# Fitting a minibinder to a DUF4262 domain-containing protein

How does a small protein hold a surface that mixes greasy side chains, proline-rich loops and scattered charges? Nonpolar groups need close-fitting cover, while any polar group that gives up water needs a new partner. That is the problem this site on a DUF4262 domain-containing protein poses for a 92-residue minibinder, which faces it with a sheet of strands.

Target sequence: MTVTEALRKIKEVLQNDDELIDYCLQRYGRRHRVYLGLDLNAPPEAADYPLIAIGYRSSYAERNLRRFVSSTVTLFVGITYEGQEEDEHGNREYTGVAELEDFATLVRNRVCQIEDLPIEVLGFEPDFPAPYPVWTGRIEISLKSVEQRR

Starting binder: YRRLRRRFRRIIRRLVRRVAGARGNDIRIYFRKVFRLGDFLIFPYQVYFRGRWYGFTFYYSIDTDEAKAVVNYRDDDGDYEWEKFDVDLDDQ

Here is the predicted structure of the unmutated complex.
């Protein structure tokens, strides 16, 4: 399986996952969008959130000497969330961090369940501060033993 | 990345005046980190100008040396607005 084939499989699984779809409809009122990379003619804006953009990083950072190739893939995940609530003491609470982490957890869990694709999740890093009401983060995964193509 | 970050700051100073429809030099620009998504770099900024906060996110293609900006802010009616702008990296 090539890296390109693996990326398409990840996209298909994530965009068609009934649990992700139902979650996003319930929480955000719309289906999530899944992209391979970014399209600079249509950069992400309000209608694209919740979003999952799949970034393929070739072996630039993953050069393995003469054994097999490991490919690092970034899942850029993002939501819009305006849940700015005051607590009982008048303090503002920015719950967008928790909403992002919940969305990212679902995405991570689905990626880990893809059959016949050896995926290792390396971690999740939220990108804060982000421009309110946008909350984004990155899930780093490794596609071990997948062929790379230039 | 420092060169791109400085260029984007200069572009922000011009664009935020255009978006606000206002003049002034008291523009506060906050940036923490660029991050990479495959062949793209993403530069998120928070910008304060004339009583309003703006989000400026630049999407830069490493392969083509092209960029686009997405600007988001809350308008006077309390609605969030999202505007897209071409970025001219060659113009100084």
């Amino acid at each position: 399986m090539t890296v390109t084939e693996a990326l398409r499989k990840i996209k298909e699984v994530l965009q068609n996952d009934d649990e992700l779809i139902d979650y996003c409809l319930q929480r955000y009122g719309r289906r999530h969008r899944v992209y391979l990379g970014l399209d600079l003619n249509a950069p992400p804006e309000a209608a694209d959130y919740p979003l999952i953009a799949i970034g393929y990083r070739s072996s630039y950072a993953e050069r393995n000497l003469r054994r097999f190739v490991s490919s690092t893939v970034t899942l850029f995940v993002g939501i819009t969330y305006e849940g700015q609530e005051e607590d009982e003491h008048g303090n503002r609470e920015y719950t967008g961090v928790a909403e992002l982490e919940d969305f990212a957890t679902l995405v991570r869990n689905r990626v880990c369940q893809i059959e016949d694709l050896p995926i290792e999740v390396l971690g999740f890093e939220p990108d804060f501060p982000a421009p309110y009401p946008v909350w984004t983060g990155r899930i780093e995964i490794s596609l071990k033993s997948v062929e790379q193509r230039r | 990345y420092r060169r791109l970050r400085r260029r984007f700051r200069r572009i922000i100073r011009r664009l935020v005046r255009r978006v606000a429809g206002a003049r002034g030099n008291d523009i506060r620009i906050y940036f923490r980190k660029v991050f990479r998504l495959g062949d793209f770099l993403i530069f998120p900024y928070q910008v304060y100008f004339r009583g309003r906060w703006y989000g400026f996110t630049f999407y830069y293609s490493i392969d083509t040396d092209e960029a686009k900006a997405v600007v988001n802010y809350r308008d006077d009616d309390g609605d969030y607005e999202w505007e897209k702008f071409d970025v001219d990296l060659d113009d100084q």

All structures and outcomes here come from computation, and none has been checked by experiment. Each variant is made from the best design so far, the current lead, and compared with it. Replacements are always in the binder.

## 1. Position 55

Will the target be bound less tightly after G55->V?

Prediction: Yes, less tightly. The glycine, in the binder's third strand, only grazes target P131, and with valine the complex cannot be modelled reliably. Branching next to the backbone may fit poorly here, but that is a guess. Glycine stays.

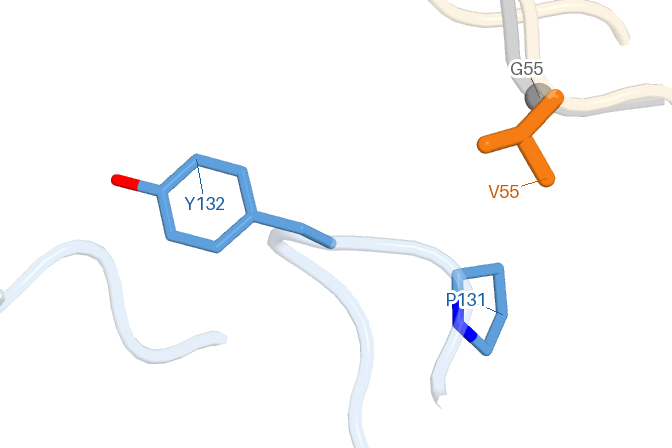
G55->V near target P131 and Y132, with the old side chain gray, the new one orange and target residues blue. Only one of the repeated predictions is pictured each time, with dashes for its possible hydrogen bonds; the discussion ignores those that don't recur across predictions.

## 2. Position 68

Can the K68->Q variant out-bind the current lead?

Prediction: No, it falls far short. This fourth-strand lysine lies against target L40 and P43 and hydrogen-bonds to the L40 backbone. Glutamine yields no trustworthy binding geometry, perhaps because it lacks lysine's reach and charge. Lysine stays.

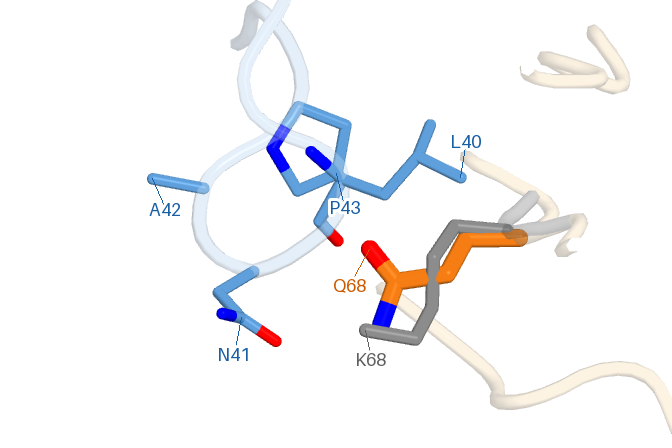
K68->Q, overlaid on the earlier design's pose, beside target L40 and P43.

## 3. Position 70

Would V70->M strengthen the binder's grip?

Prediction: No, binding stays roughly where it was. The fourth-strand valine rests on target P43, and the longer methionine reaches E45 as well. However, binder K68 loses its hydrogen bond to target L40, and binder K84 stops packing against E45. Gains and losses may cancel, and valine stays.

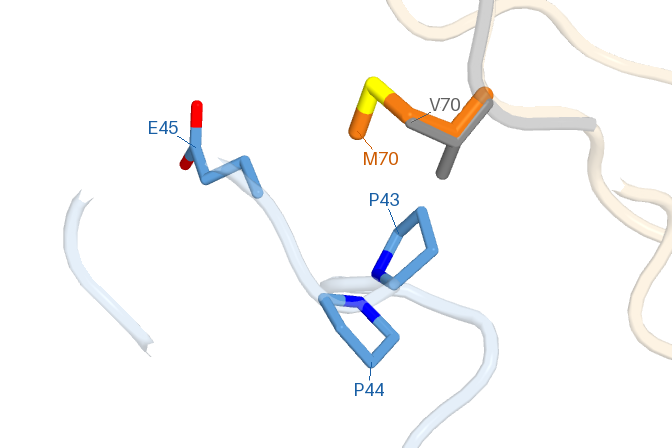
V70->M beside target P43, P44 and E45.

## 4. Position 44

Is this binder improved by P44->R?

Prediction: It appears so. The binder's second-strand proline makes no lasting contact. Arginine hydrogen-bonds to target T136 and the backbone of D127 and P129, and lies along A130 and P131. Its several donors plausibly suit a proline-rich loop, where backbone carbonyls outnumber donors.

Binder K33 and N72 also gain packing, while binder I42 leaves target F76 and binder K68 loses its backbone hydrogen bond. This variant becomes the current lead.

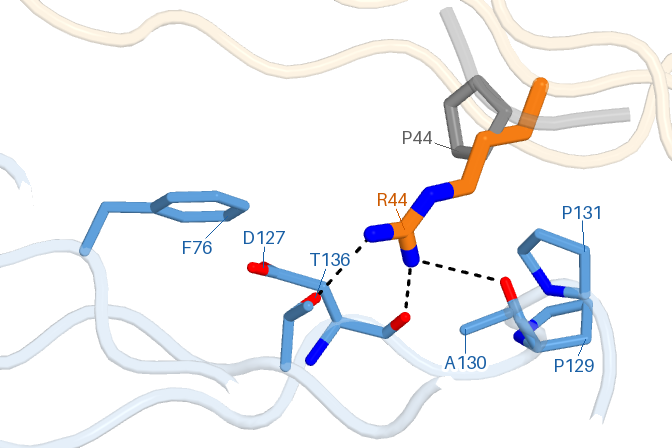
P44->R among target D127, P129, A130, P131 and T136.

## 5. Positions 37 and 67

Would L37->T/A67->V tighten or loosen the grip?

Prediction: Loosen it. The first-strand leucine covers target L38, G55, T74 and F76, whereas the smaller, more polar threonine reaches only F76. Binder position 67 just brushes target L40 either way. Lost nonpolar cover is a likely cause, though the replacements are not tested separately. Neither is kept.

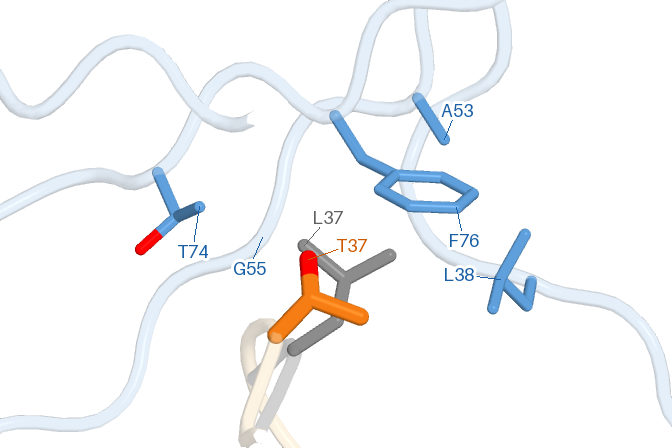
L37->T near target L38, G55, T74 and F76.

## 6. Position 35

Would F35->D disrupt binding?

Prediction: Yes, severely. The first-strand phenylalanine sits against target F76, D127 and R138. With aspartate, no dependable complex emerges. An acid might seem a partner for R138, but it removes a broad ring and brings negative charge near D127, and either could be costly. Phenylalanine stays.

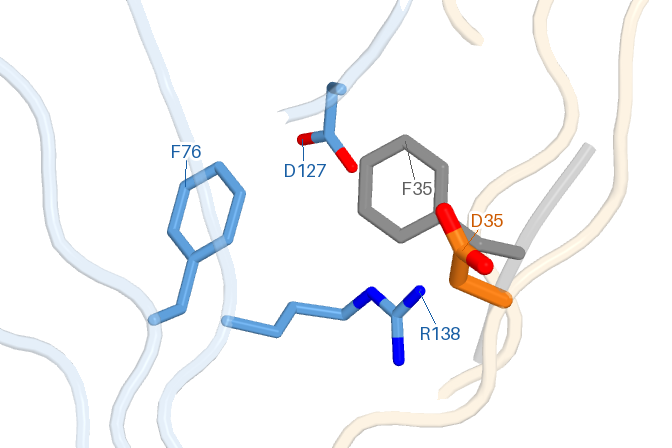
F35->D near target F76, D127 and R138.

## 7. Positions 32 and 44

Will the target be bound less tightly after R32->A/R44->K?

Prediction: Yes, less tightly. In the binder's first strand, alanine still touches target P129, as R32 does. Lysine at 44 keeps the hydrogen bond to target T136 but loses arginine's backbone bonds and packing along the loop. This suggests that positive charge cannot substitute for arginine's shape, although R32->A may share the blame. Both arginines stay.

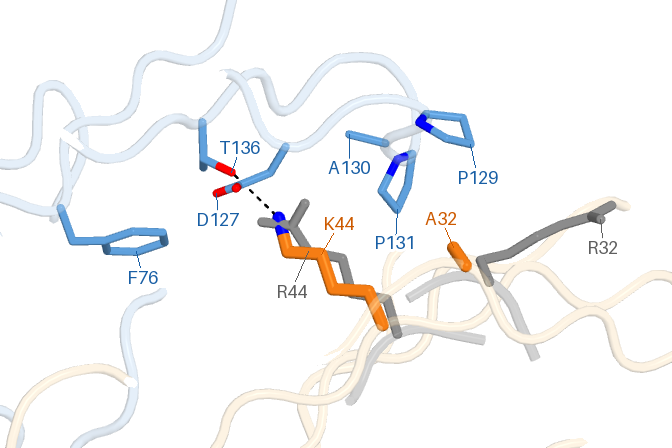
R32->A/R44->K with target D127, P129, A130, P131 and T136.

## 8. Position 25

Can the N25->D variant out-bind the current lead?

Prediction: No, it ties. Neither residue at this binder loop position keeps contact with the target, which probably explains why the added charge matters little. Binder R44 slips off target P131 without evident cost. Asparagine stays.

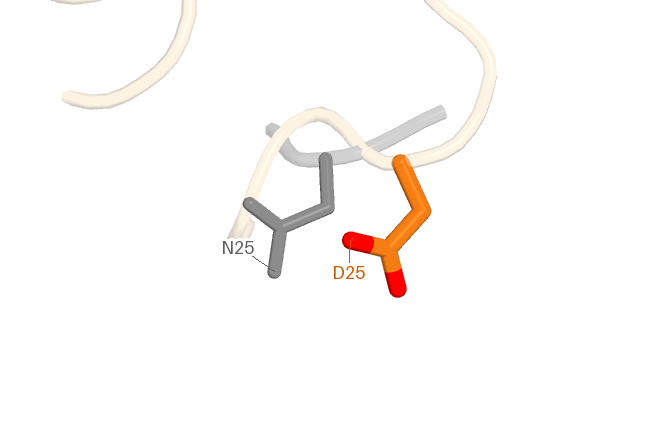
N25->D, with no target residue near enough to draw.

## 9. Position 38

Would G38->D strengthen the binder's grip?

Prediction: No, it weakens the grip greatly. This binder loop glycine skims target G55, Y56 and R57. Aspartate meets target G37 instead, and binder D39 and D63 lose their salt bridges to R57. The loop may need glycine's small size or backbone freedom, so that even an acid near an arginine is unwelcome. Glycine stays.

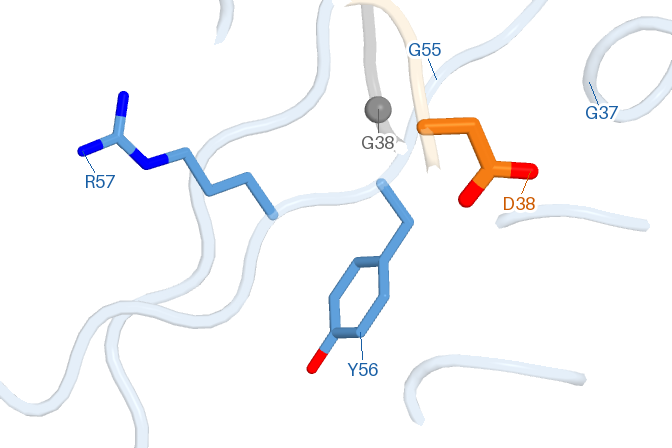
G38->D near target G37, G55, Y56 and R57.

## 10. Position 55

Is this binder improved by G55->W?

Prediction: It appears so. Where glycine hardly reaches target P131, tryptophan spreads over P129, A130 and P131, while binder N72 gives up its contact with P131. Aromatic faces pack well against proline rings. Valine's poorer result, on the starting design, suggests that shape and reach matter more than simply adding nonpolar atoms. This variant becomes the current lead.

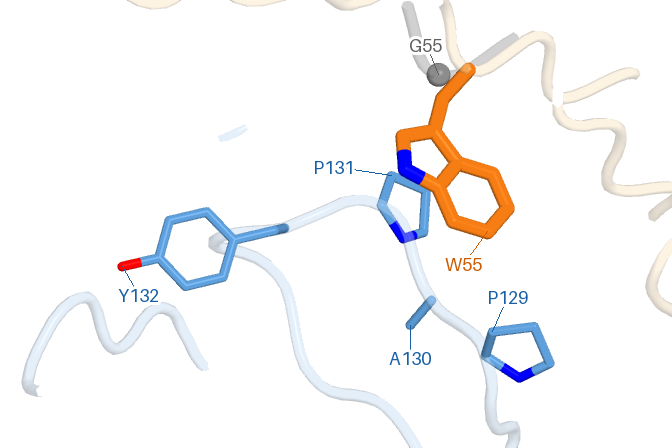
G55->W beside target P129, A130 and P131.

## 11. Position 37

Would L37->F tighten or loosen the grip?

Prediction: Neither, likely. Phenylalanine keeps leucine's partners and adds target G37, A53 and I54, and binder R36 gains a backbone hydrogen bond to target R138. But binder D39 and D63 lose their salt bridges to target R57. The larger ring seems to be accommodated by trading contacts. Leucine stays.

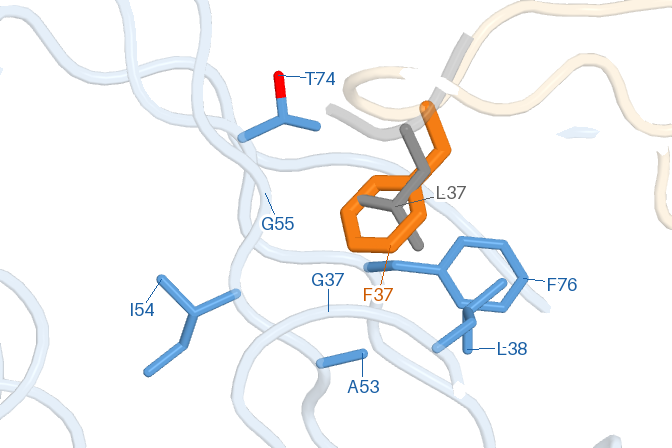
L37->F among target G37, L38, A53, I54, G55, T74 and F76.

## 12. Position 84

Would K84->P disrupt binding?

Prediction: Yes, severely. The fifth-strand lysine leans on target P43 and forms a salt bridge with E45. The proline variant cannot be placed on the target with confidence. Proline removes both the charge and a backbone hydrogen-bond donor, so damage to the strand may matter as much as the ion pair. Lysine stays.

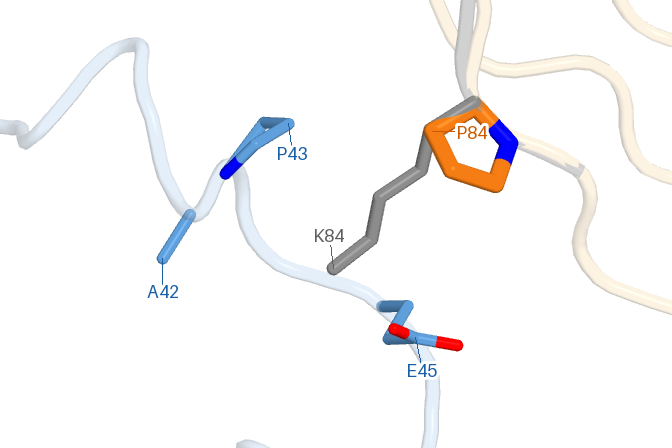
K84->P, overlaid on the earlier design's pose, near target P43 and E45.

## 13. Position 35

Will the target be bound less tightly after F35->Q?

Prediction: Yes, far less tightly. Glutamine retains target R138 but lets go of F76 and D127. Binder K33 also leaves D127, and binder D39 loses its salt bridge to target R57. Since neutral glutamine and charged aspartate both fare badly, the missing ring is the likelier common cause. Phenylalanine stays.

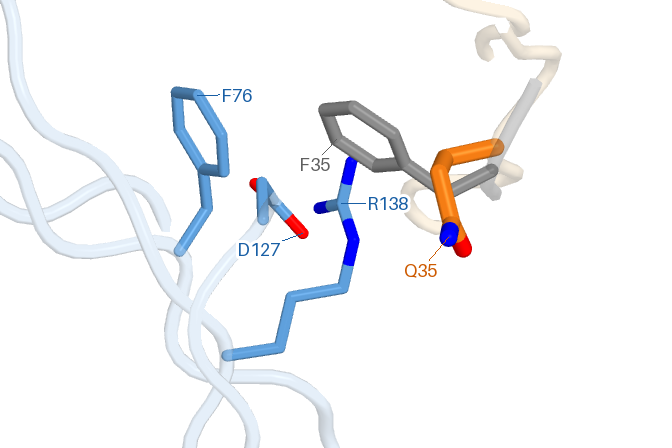
F35->Q near target F76, D127 and R138.

## 14. Positions 37 and 70

Can the L37->Q/V70->K variant out-bind the current lead?

Prediction: No, it falls far short, with no reliable bound arrangement. Leucine's patch around target L38 and F76 is offered a polar amide, and valine's partner, target P43, a charged side chain. Either could spoil nonpolar packing, and this variant cannot tell us which. Neither is kept.

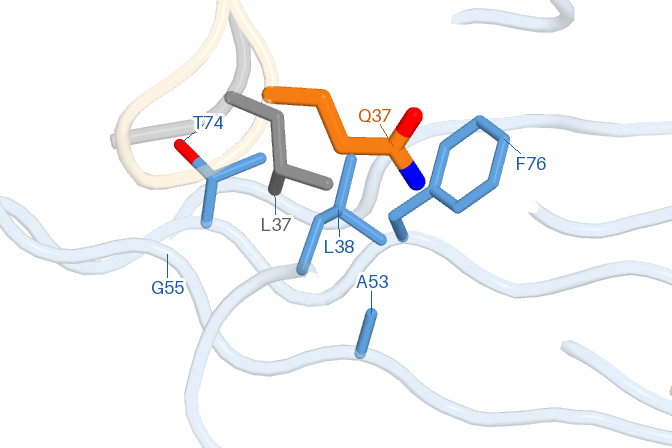
L37->Q, overlaid on the earlier design's pose, near target L38, T74 and F76.

## 15. Position 37

Would L37->M strengthen the binder's grip?

Prediction: No, binding stays roughly where it was. Methionine holds target L38, T74 and F76 but misses target G55, while binder F40 and I42 pick up target G37 and F76, respectively. Together with phenylalanine, this suggests that the patch accepts sizeable nonpolar side chains of varied shape. Leucine stays.

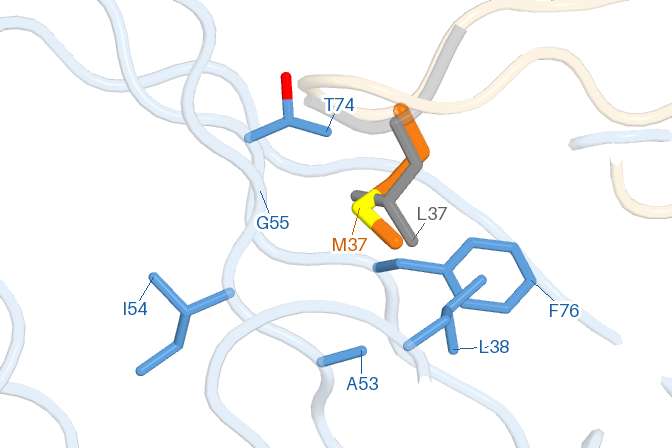
L37->M near target L38, G55, T74 and F76.

## 16. Positions 72 and 79

Is this binder improved by N72->Q/D79->N?

Prediction: It appears not; little changes. The fourth-strand asparagine hydrogen-bonds to the backbone of target Y132, and the longer glutamine exchanges that bond for packing against P131, perhaps an even trade. Binder position 79, in the fifth strand, has no persistent contact either way. Neither replacement is kept.

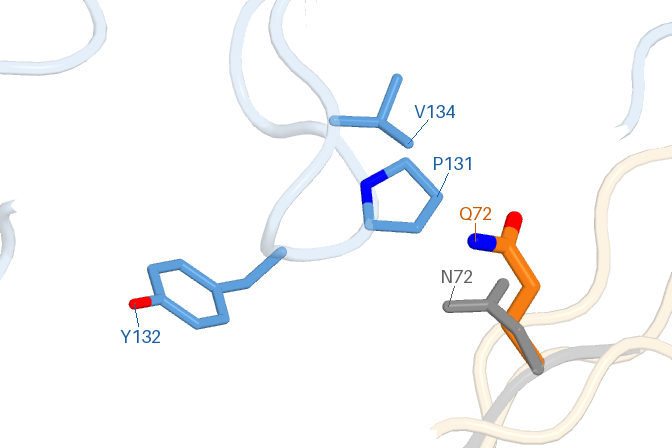
N72->Q beside target P131, Y132 and V134.

## 17. Position 59

Would Y59->M tighten or loosen the grip?

Prediction: Loosen it. The third-strand tyrosine spans target L38, P43 and P44. Methionine keeps L38 and P43 but swaps P44 for L40, and binder L37 loses touch with target G55. A flexible chain probably covers the adjacent prolines less well than a flat ring. Tyrosine stays.

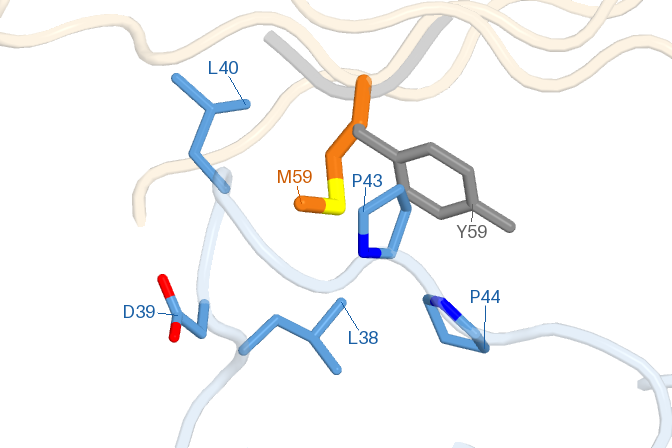
Y59->M among target L38, L40, P43 and P44.

## 18. Positions 70 and 72

Would V70->M/N72->Q disrupt binding?

Prediction: No, it enhances binding. Methionine extends valine's contact from target P43 to E45, and glutamine trades the Y132 backbone bond for packing on target P131. Binder F40 also gains target G37, and binder W82 gains Y49.

Why should this pair help, when V70->M ties on the starting design and N72->Q ties alongside D79->N? Sitting on the same face of one strand, the longer side chains may fit better together, or methionine may benefit from the replacements adopted since. The contacts do not settle it. Both are kept.

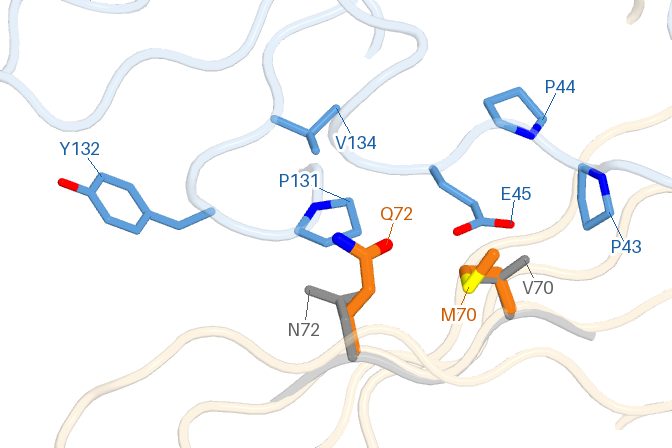
V70->M/N72->Q with target P43, E45, P131 and Y132.

## What does this target want from a binder?

The best design carries P44->R/G55->W/V70->M/N72->Q. It is predicted to bind far better than the starting design, with a confidently modelled interface.

Final binder: YRRLRRRFRRIIRRLVRRVAGARGNDIRIYFRKVFRLGDFLIFRYQVYFRGRWYWFTFYYSIDTDEAKAMVQYRDDDGDYEWEKFDVDLDDQ

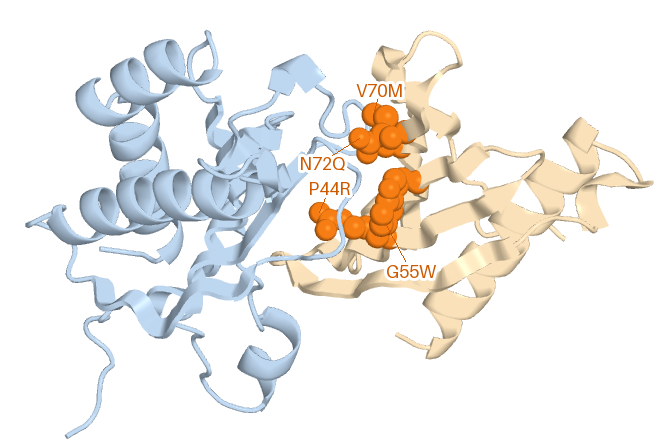
The final complex, with the target pale blue, the binder pale orange and side chains that differ from the start as orange spheres.

Along the target loop from D127 to P131, the predictions favor arginine at binder position 44 to bond with the backbone, and tryptophan at 55 to cover the prolines. Around target F76 and L38, they favor phenylalanine at binder 35 and a sizeable nonpolar residue at 37, whether leucine, methionine or phenylalanine.

Near target P43, they favor tyrosine at binder 59, lysines at 68 and 84, and methionine at 70 paired with glutamine at 72, which reaches target P131. Binder Y80 and W82 add aromatic cover, and binder D39 and D63 pair with target R57, though none of these is varied here.

The predictions argue against polar residues at binder 35 and probably 37, aspartate in place of G38, valine at 55, glutamine at 68 and proline at 84. Above all, they favor side chains shaped to cover this target's rings and reach its exposed backbone.